Scientist: The surface this binder covers is a patch of helices and loops, with exposed hydrophobic side chains among acidic ones, on DNA polymerase III subunit chi from Rhodobacterales.

The target sequence is: MGAVYFYHLTQHPLETTLPVLLQKAVAAGWRTEVRGTDAARMAWLDERLWVQQTDGFLPHALESEAEASESPVVLSTEPVDNVRCKMIVGGALVSAAEVQACERVCVLFDGHNPDATQAARDLWKTLTQSGCSAQYWSEESGKWTKKAEA

The starting minibinder, of 73 residues, is: ESLAEYRERADRIAQKGAKRIVKYGKENGLSQEQIEAMTLERFLYATSRLGIKVTEEWVLGRIRELVAELMAQ

Folding the sequences together gives this model.
């Protein structure tokens, strides 16, 4: 029974919101893939996760690193095995089969980018038409609020 | 897992973390002491969450060594 959560980023950048979601996923016992489209961007995100100020630092690795198989968080551009949660960033795609196989899939998209917003709408339609349940969340009010579900 | 295997795993993580944080610290004007503190904090969280059984004493010694080496480059 797959569930996908769409996070409309409008007030905080990805590198601020993503660690919060990762902390919750890892606390739930879910090894998590962070999937993007661009290897250089993922390497940048890996670096940012090491240096950002947070009480909840989590070990993480790029998919190419020896530590990846034992890390609770893996940053990737290709599908990663043995994960229960996927954080889809940077306009990356996720299949209905992947959503159905995971405990949770989160799609984080840049609300200031119209192409990213449209891609998220298209993905929502594809996934819900394939039988996935979906929720849409917004921080527009200053806190994360559920705005829709299907 | 043996003590040697724990230390080997811990060392790989420490090397990656120290490289990232030293680079950041140099770019942002942090002292070596500040860089060591930042690295140690994240490393202790990492080893704890991964169940890697190493002592705080060993970790502190290793982090100080790594940061000193990287600062010298």
């Amino acid at each position: 029974m797959g569930a996908v959560y769409f996070y409309h980023l409008t007030q905080h950048p990805l590198e601020t919101t993503l660690p919060v979601l990762l902390q919750k996923a890892v606390a739930a016992g879910w090894r998590t893939e962070v999937r993007g489209t661009d290897a250089a961007r993922m390497a940048w995100l890996d670096e940012r996760l090491w240096v950002q100020q947070t009480d909840g630092f989590l070990p993480h690795a790029l998919e190419s690193e020896a530590e990846a198989s034992e890390s609770p968080v893996v940053l990737s551009t290709e599908p990663v095995d043995n994960v229960r949660c996927k954080m889809i960033v940077g306009g990356a795609l996720v299949s209905a089969a992947e959503v159905q196989a995971c405990e949770r899939v989160c799609v984080l998209f840049d609300g200031h980018n119209p192409d990213a917003t449209q891609a998220a709408r298209d993905l929502w339609k594809t996934l819900t038409q394939s039988g996935c349940s979906a929720q849409y969340w917004s921080e527009e009010s200053g806190k994360w609020t559920k705005k829709a579900e299907a | 897992e043996s003590l040697a295997e724990y230390r080997e795993r811990a060392d790989r993580i420490a090397q990656k973390g120290a490289k990232r944080i030293v680079k950041y610290g140099k770019e942002n004007g942090l002292s070596q002491e500040q860089i060591e503190a930042m690295t140690l904090e994240r490393f202790l969280y990492a080893t704890s969450r991964l169940g890697i059984k190493v002592t705080e004493e060993w970790v502190l010694g290793r982090i100080r060594e790594l940061v000193a080496e990287l600062m010298a480059q």

Colleague: Every structure and binding outcome here comes from computation rather than experiment. Each mutant is built on the best design so far, the incumbent, and compared with it.

Scientist: Binder R49, in helix 2, rests against target P59. Does R49→Q retain less affinity than the start?

Colleague: Yes, it is predicted to retain less. Glutamine still touches P59, so the contacts don't explain the loss.

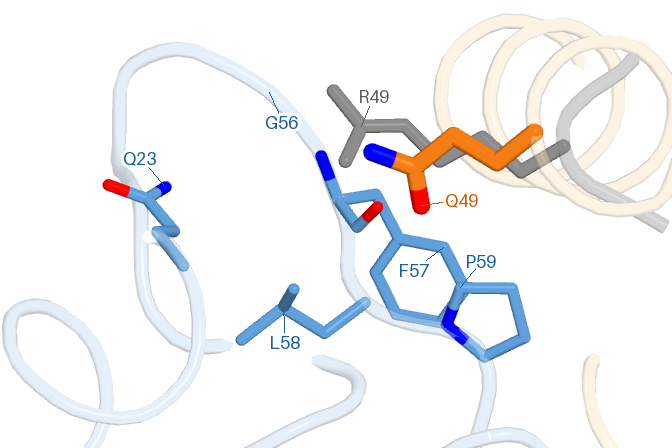
R49→Q near target F57 and P59, with the old side chain gray, the new one orange and target residues blue. Throughout, dashed lines are the polar contacts of just the one model drawn; some don't hold up in repeat predictions, and the text doesn't count them.

Scientist: Binder I13, in helix 1, touches target W50. Would ordering I13→Y give me a better binder?

Colleague: No, an equivalent one by prediction, so I13 stays. Tyrosine keeps W50, reaches target P59 and E67, and hydrogen-bonds to the target's H60 backbone. Burying its hydroxyl may offset those gains.

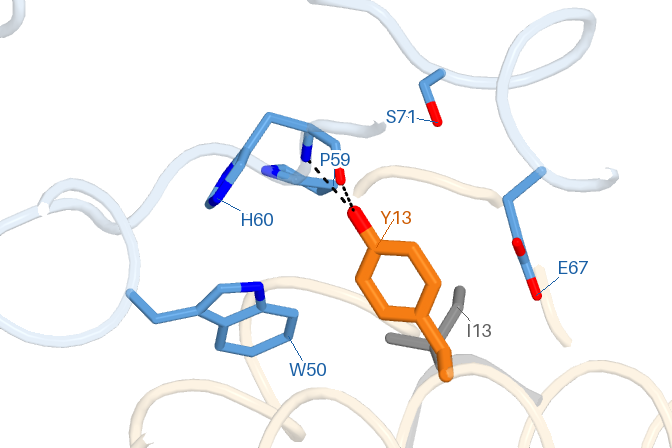
I13→Y near target W50, P59, H60 and E67.

Scientist: Binder Y24, in helix 1, lies against target V51. Is Y24→W likely to gain or lose affinity?

Colleague: It is predicted to lose. Tryptophan keeps V51, but binder R42 stops packing against target W50, so the larger ring may disturb its surroundings.

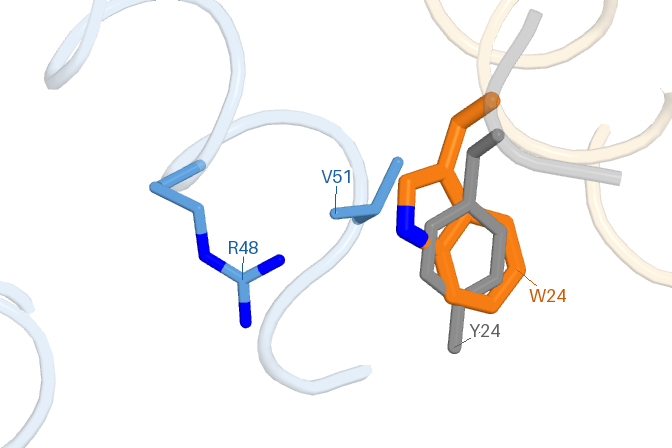
Y24→W near target R48 and V51.

Scientist: Binder A46, in helix 2, meets target P59. In what direction, if any, would A46→E move binding?

Colleague: Downward, in the model. Glutamate touches target F57 instead, and binder L50 shifts from target P59 to E70. A charge probably suits this hydrophobic spot poorly.

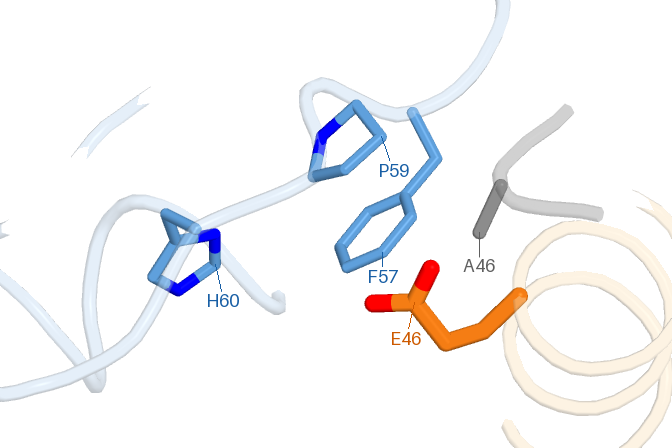
A46→E near target F57, P59 and H60.

Scientist: Binder K16, in helix 1, forms salt bridges with target D46 and E65, touches W50 and hydrogen-bonds to the H60 backbone. Does K16→R retain less affinity?

Colleague: No, predicted affinity is about the same, and K16 stays. Arginine keeps E65 and H60 but loses D46 and W50. A new hydrogen bond from binder R42 to the target's V51 backbone may compensate.

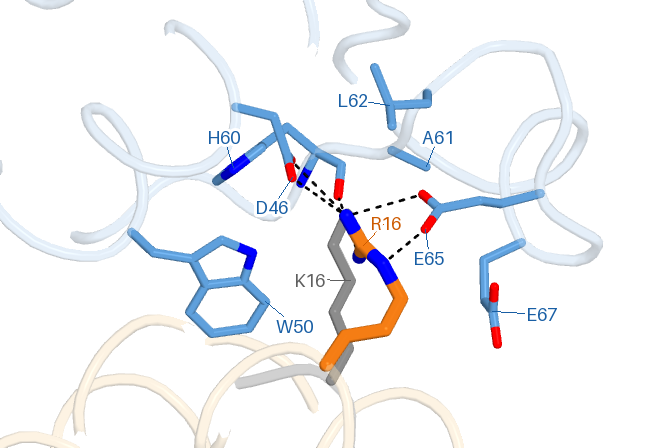
K16→R near target D46, W50, H60 and E65.

Scientist: Binder Y45, in helix 2, contacts target D55 and F57. Would Y45→I give me a better binder?

Colleague: Yes, a better one by prediction, and it becomes the incumbent. Isoleucine keeps only F57, while binder R42 and R49 gain hydrogen bonds to the target backbone at V51 and F57. Its compact, branched shape may let the helix settle closer.

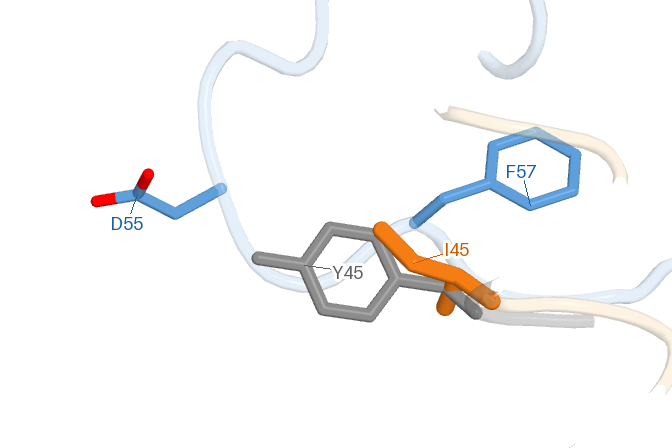
Y45→I near target D55 and F57.

Scientist: Binder R9, in helix 1, forms a salt bridge with target E70. Should R9→N gain or lose affinity?

Colleague: A large loss is predicted. Asparagine makes no lasting contact, and binder R20 and R49 lose polar contacts too. The long, positive arginine probably anchors this end of the helix.

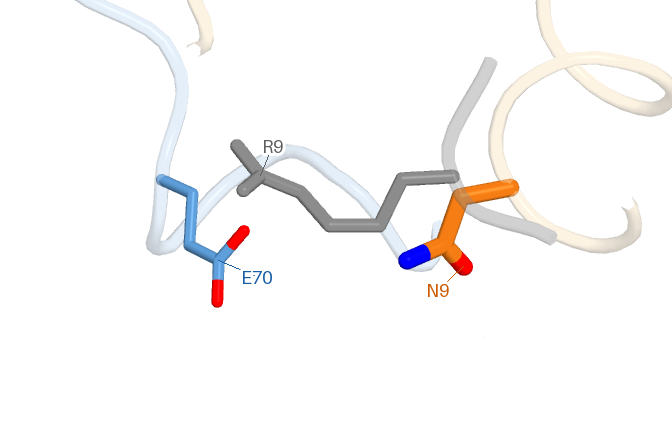
R9→N near target E70.

Scientist: Binder K23, in helix 1, pairs with target E47. Which way would K23→R move binding?

Colleague: Modelled binding stays put, so K23 remains. Arginine makes the same salt bridge, suggesting that either positive side chain serves.

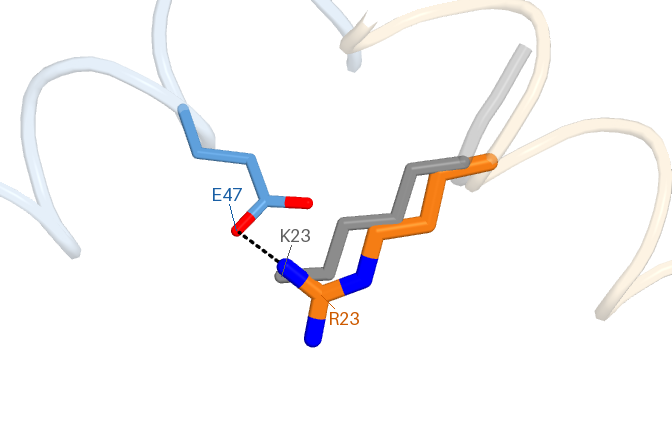
K23→R near target E47.

Scientist: Binder R20, in helix 1, forms salt bridges with target D46 and E65 and lies against E47 and W50. Does R20→Y retain less affinity?

Colleague: No, it is predicted to hold far more, and becomes the incumbent. Tyrosine hydrogen-bonds to D46 and sits against D46, E47 and W50. Binder I13 and K23 gain packing with target E67 and E47, so a snugger fit may outweigh the lost salt bridges.

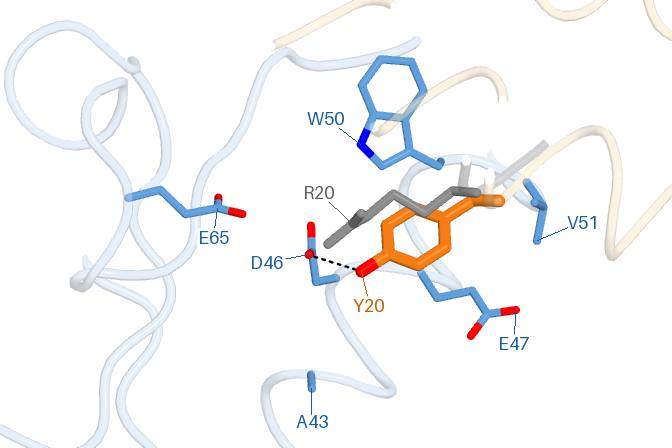
R20→Y near target D46, E47, W50 and E65.

Scientist: Binder I45 touches target F57. Would ordering I45→L improve on the incumbent?

Colleague: No, expect a worse binder. Leucine still touches F57, so the difference may lie in shape, since isoleucine branches nearer the backbone.

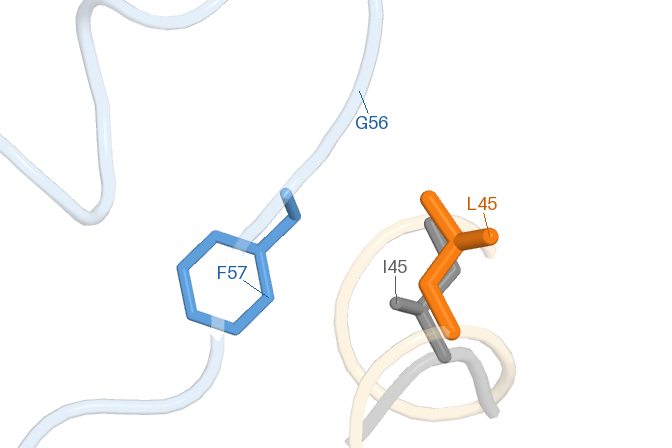
I45→L near target G56 and F57.

Scientist: Return to binder Y24, against target V51, and assess Y24→I.

Colleague: It is predicted to lose a great deal of affinity. Isoleucine reaches V51, but binder M38 no longer does, and binder I13 loses target E67. With tryptophan also worse, tyrosine's size seems to suit the surrounding packing.

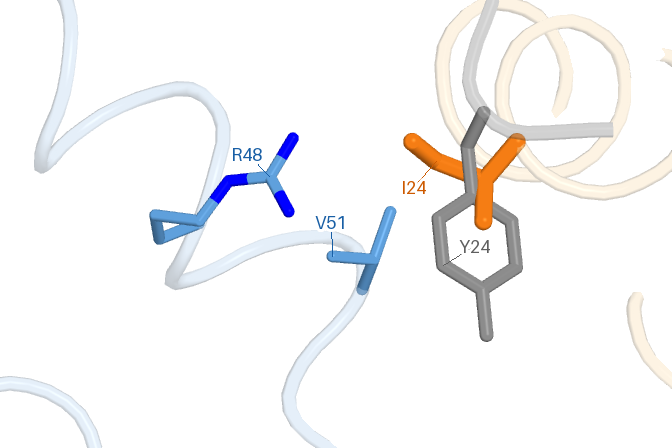
Y24→I near target R48 and V51.

Scientist: Binder R42, in helix 2, lies against target W50 and F57 and hydrogen-bonds to the backbone at W50 and Q53. Where would R42→H move binding?

Colleague: Downward, by prediction. Histidine touches both rings and hydrogen-bonds to target T54 and the W50 and Q52 backbone. Those contacts don't explain the drop, though arginine's charge and reach may matter.

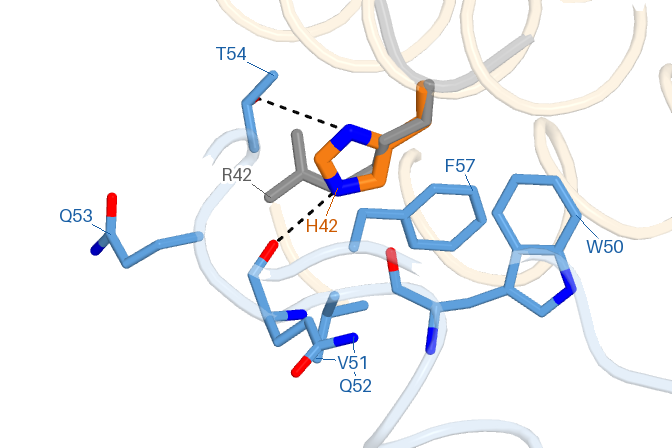
R42→H near target W50, Q52, T54 and F57.

Scientist: Binder K16 pairs with target D46 and E65 and touches W50, while binder I45 meets target F57. Does K16→M with I45→K retain less affinity?

Colleague: Yes, far less is predicted, and no reliable bound arrangement emerges. Removing salt bridges or placing a charge beside F57 could each hurt, but this mutant cannot separate them.

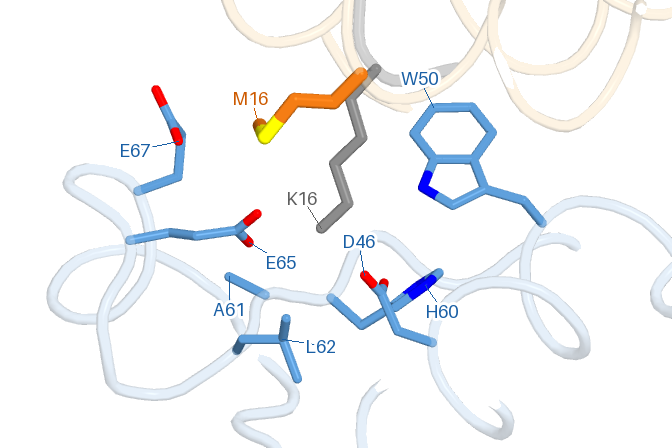
K16→M laid onto the incumbent's pose, near target D46, W50 and E65.

Scientist: Binder Y20 hydrogen-bonds to target D46 and also touches E47 and W50. Would Y20→Q give me a better binder?

Colleague: No, a far worse one in the model. Glutamine keeps E47 and W50 but loses D46, and binder I13 comes off target W50. A flexible polar chain may unsettle the packing here.

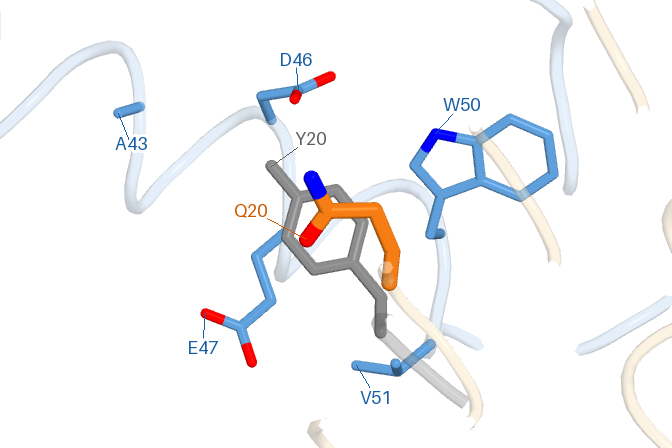
Y20→Q near target D46, E47 and W50.

Scientist: In binder helix 2, F43 has no lasting target contact and L50 touches target P59. Is F43→V with L50→A likely to gain or lose affinity?

Colleague: It is predicted to gain, and both mutations join the incumbent. Binder V43 meets target W50, while A50 only grazes target E70. Less bulk may seat the helix better, but neither mutation can be credited alone.

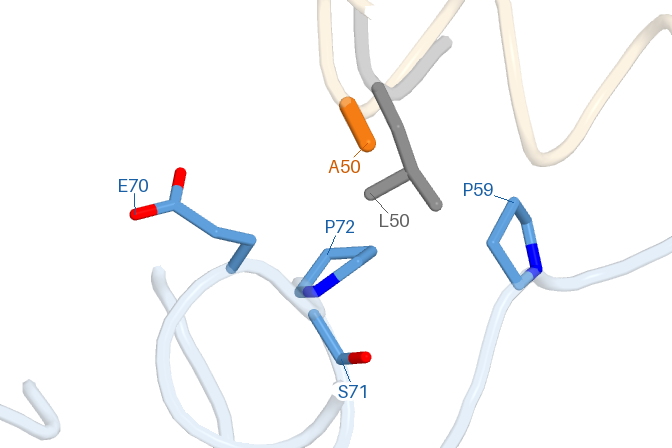
L50→A near target P59, E70 and P72.

Scientist: Binder R49 now lies against target P59 and P72. In what direction would R49→Y move binding?

Colleague: Neither way, by prediction, so R49 stays. Tyrosine keeps only P72, and binder A46 also loses target P59. Given glutamine's earlier result, a large side chain may matter more here than charge.

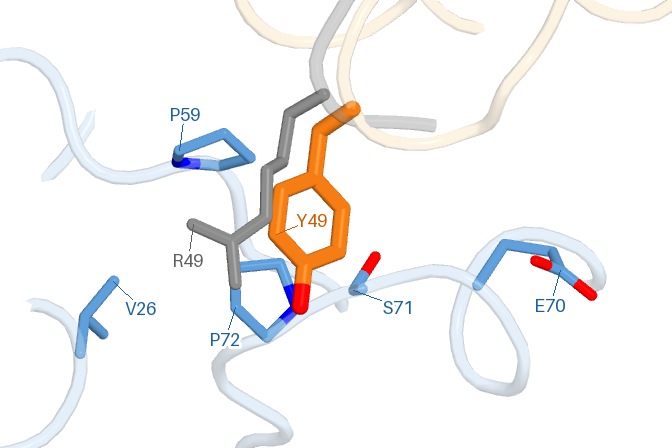
R49→Y near target V26, P59 and P72.

Scientist: Binder R42 still touches target W50 and F57, now bonding to the backbone at W50 and Q52. Does R42→W retain less affinity?

Colleague: Yes, far less in the model, which cannot place the binder with confidence. A rigid, bulky ring probably cannot reproduce arginine's reach and multiple hydrogen bonds.

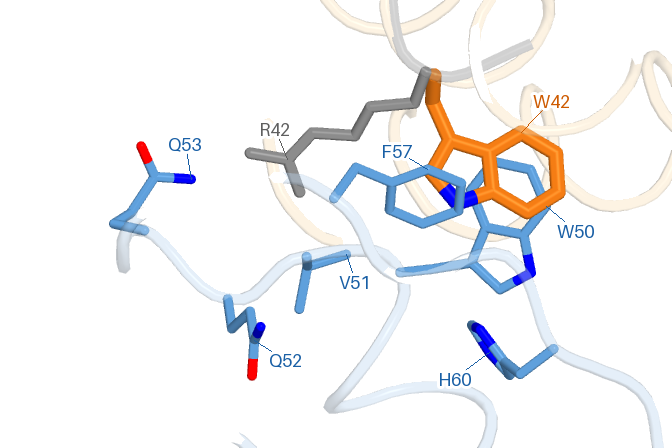
R42→W laid onto the incumbent's pose, near target W50, Q52 and F57.

Scientist: Binder Y20 still contacts target D46, E47 and W50. Would ordering Y20→H give me a better binder?

Colleague: No, an equivalent one is predicted, so Y20 stays. Histidine keeps E47 and W50, which suggests the hydrogen bond to D46 is dispensable.

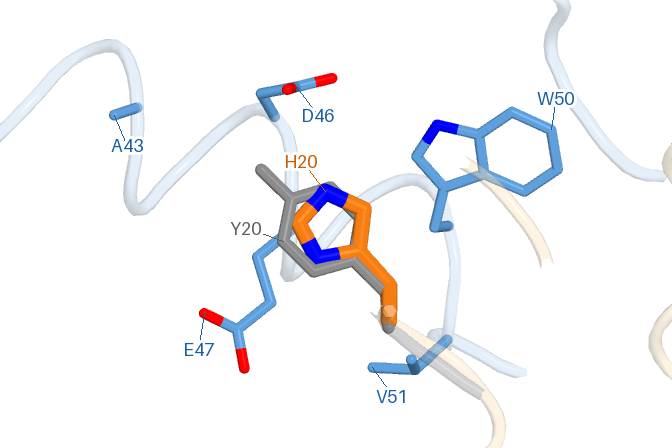
Y20→H near target D46, E47 and W50.

Scientist: Assess Y20→A, which takes the binder's ring away from those same target residues.

Colleague: Predicted affinity holds, and the incumbent stays. Alanine still touches target E47 and W50, so even the ring seems optional. Tyrosine's earlier gain may owe more to removing arginine, which, like glutamine, is long, flexible and polar.

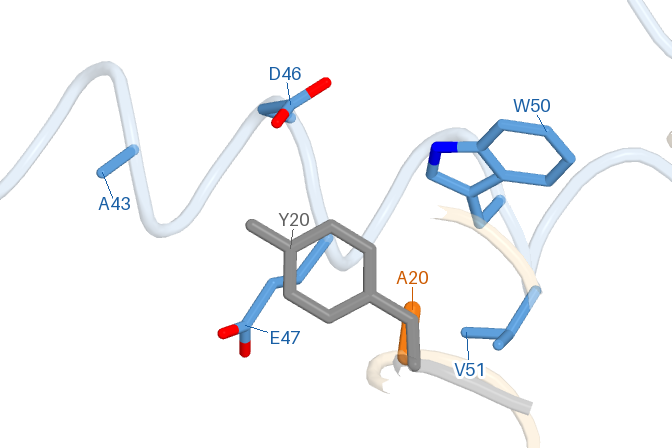
Y20→A near target D46, E47 and W50.

Scientist: Which design comes out best overall?

Colleague: The one carrying R20→Y, F43→V, Y45→I and L50→A. It is predicted to bind far better than the start, with a confidently modelled interface.

Its sequence is: ESLAEYRERADRIAQKGAKYIVKYGKENGLSQEQIEAMTLERVLIATSRAGIKVTEEWVLGRIRELVAELMAQ

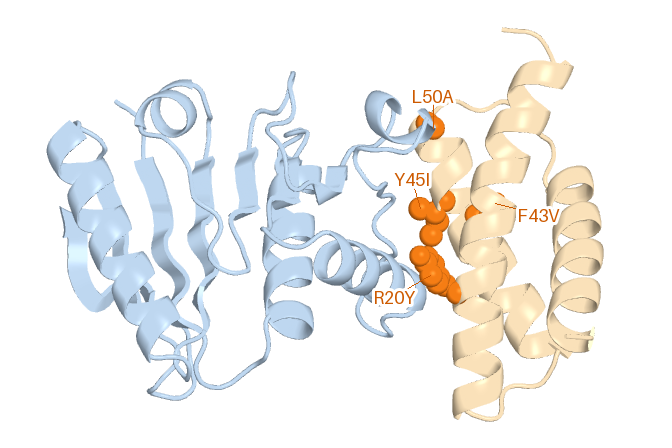
The whole final complex, with the target pale blue, the binder pale orange and side chains that differ from the start as orange spheres.

Scientist: What does this target want from a binder?

Colleague: The predictions favor covering target W50, V51, F57 and P59 with well-fitted side chains. On the binder, that means tyrosine at 24 alongside M38, isoleucine at 45, alanine at 46, isoleucine or tyrosine at 13, and V43 together with A50. Arginine is preferred at 42, where it combines packing with hydrogen bonds to the target backbone.

They also favor positive charges along binder helix 1, facing the target's acids: R12 to E67, K16 to D46 and E65, and K23 to E47, with arginine also serving at 16 or 23. Binder R9 is worth keeping, although its bridge to target E70 is absent from the final model. Binder position 20 accepts tyrosine, histidine or alanine, and 49 accepts arginine or tyrosine.

The predictions argue against arginine or glutamine at binder position 20, glutamine at 49, glutamate at 46 and rings at 42. They also warn against assuming that similar hydrophobic side chains are interchangeable at 24 or 45.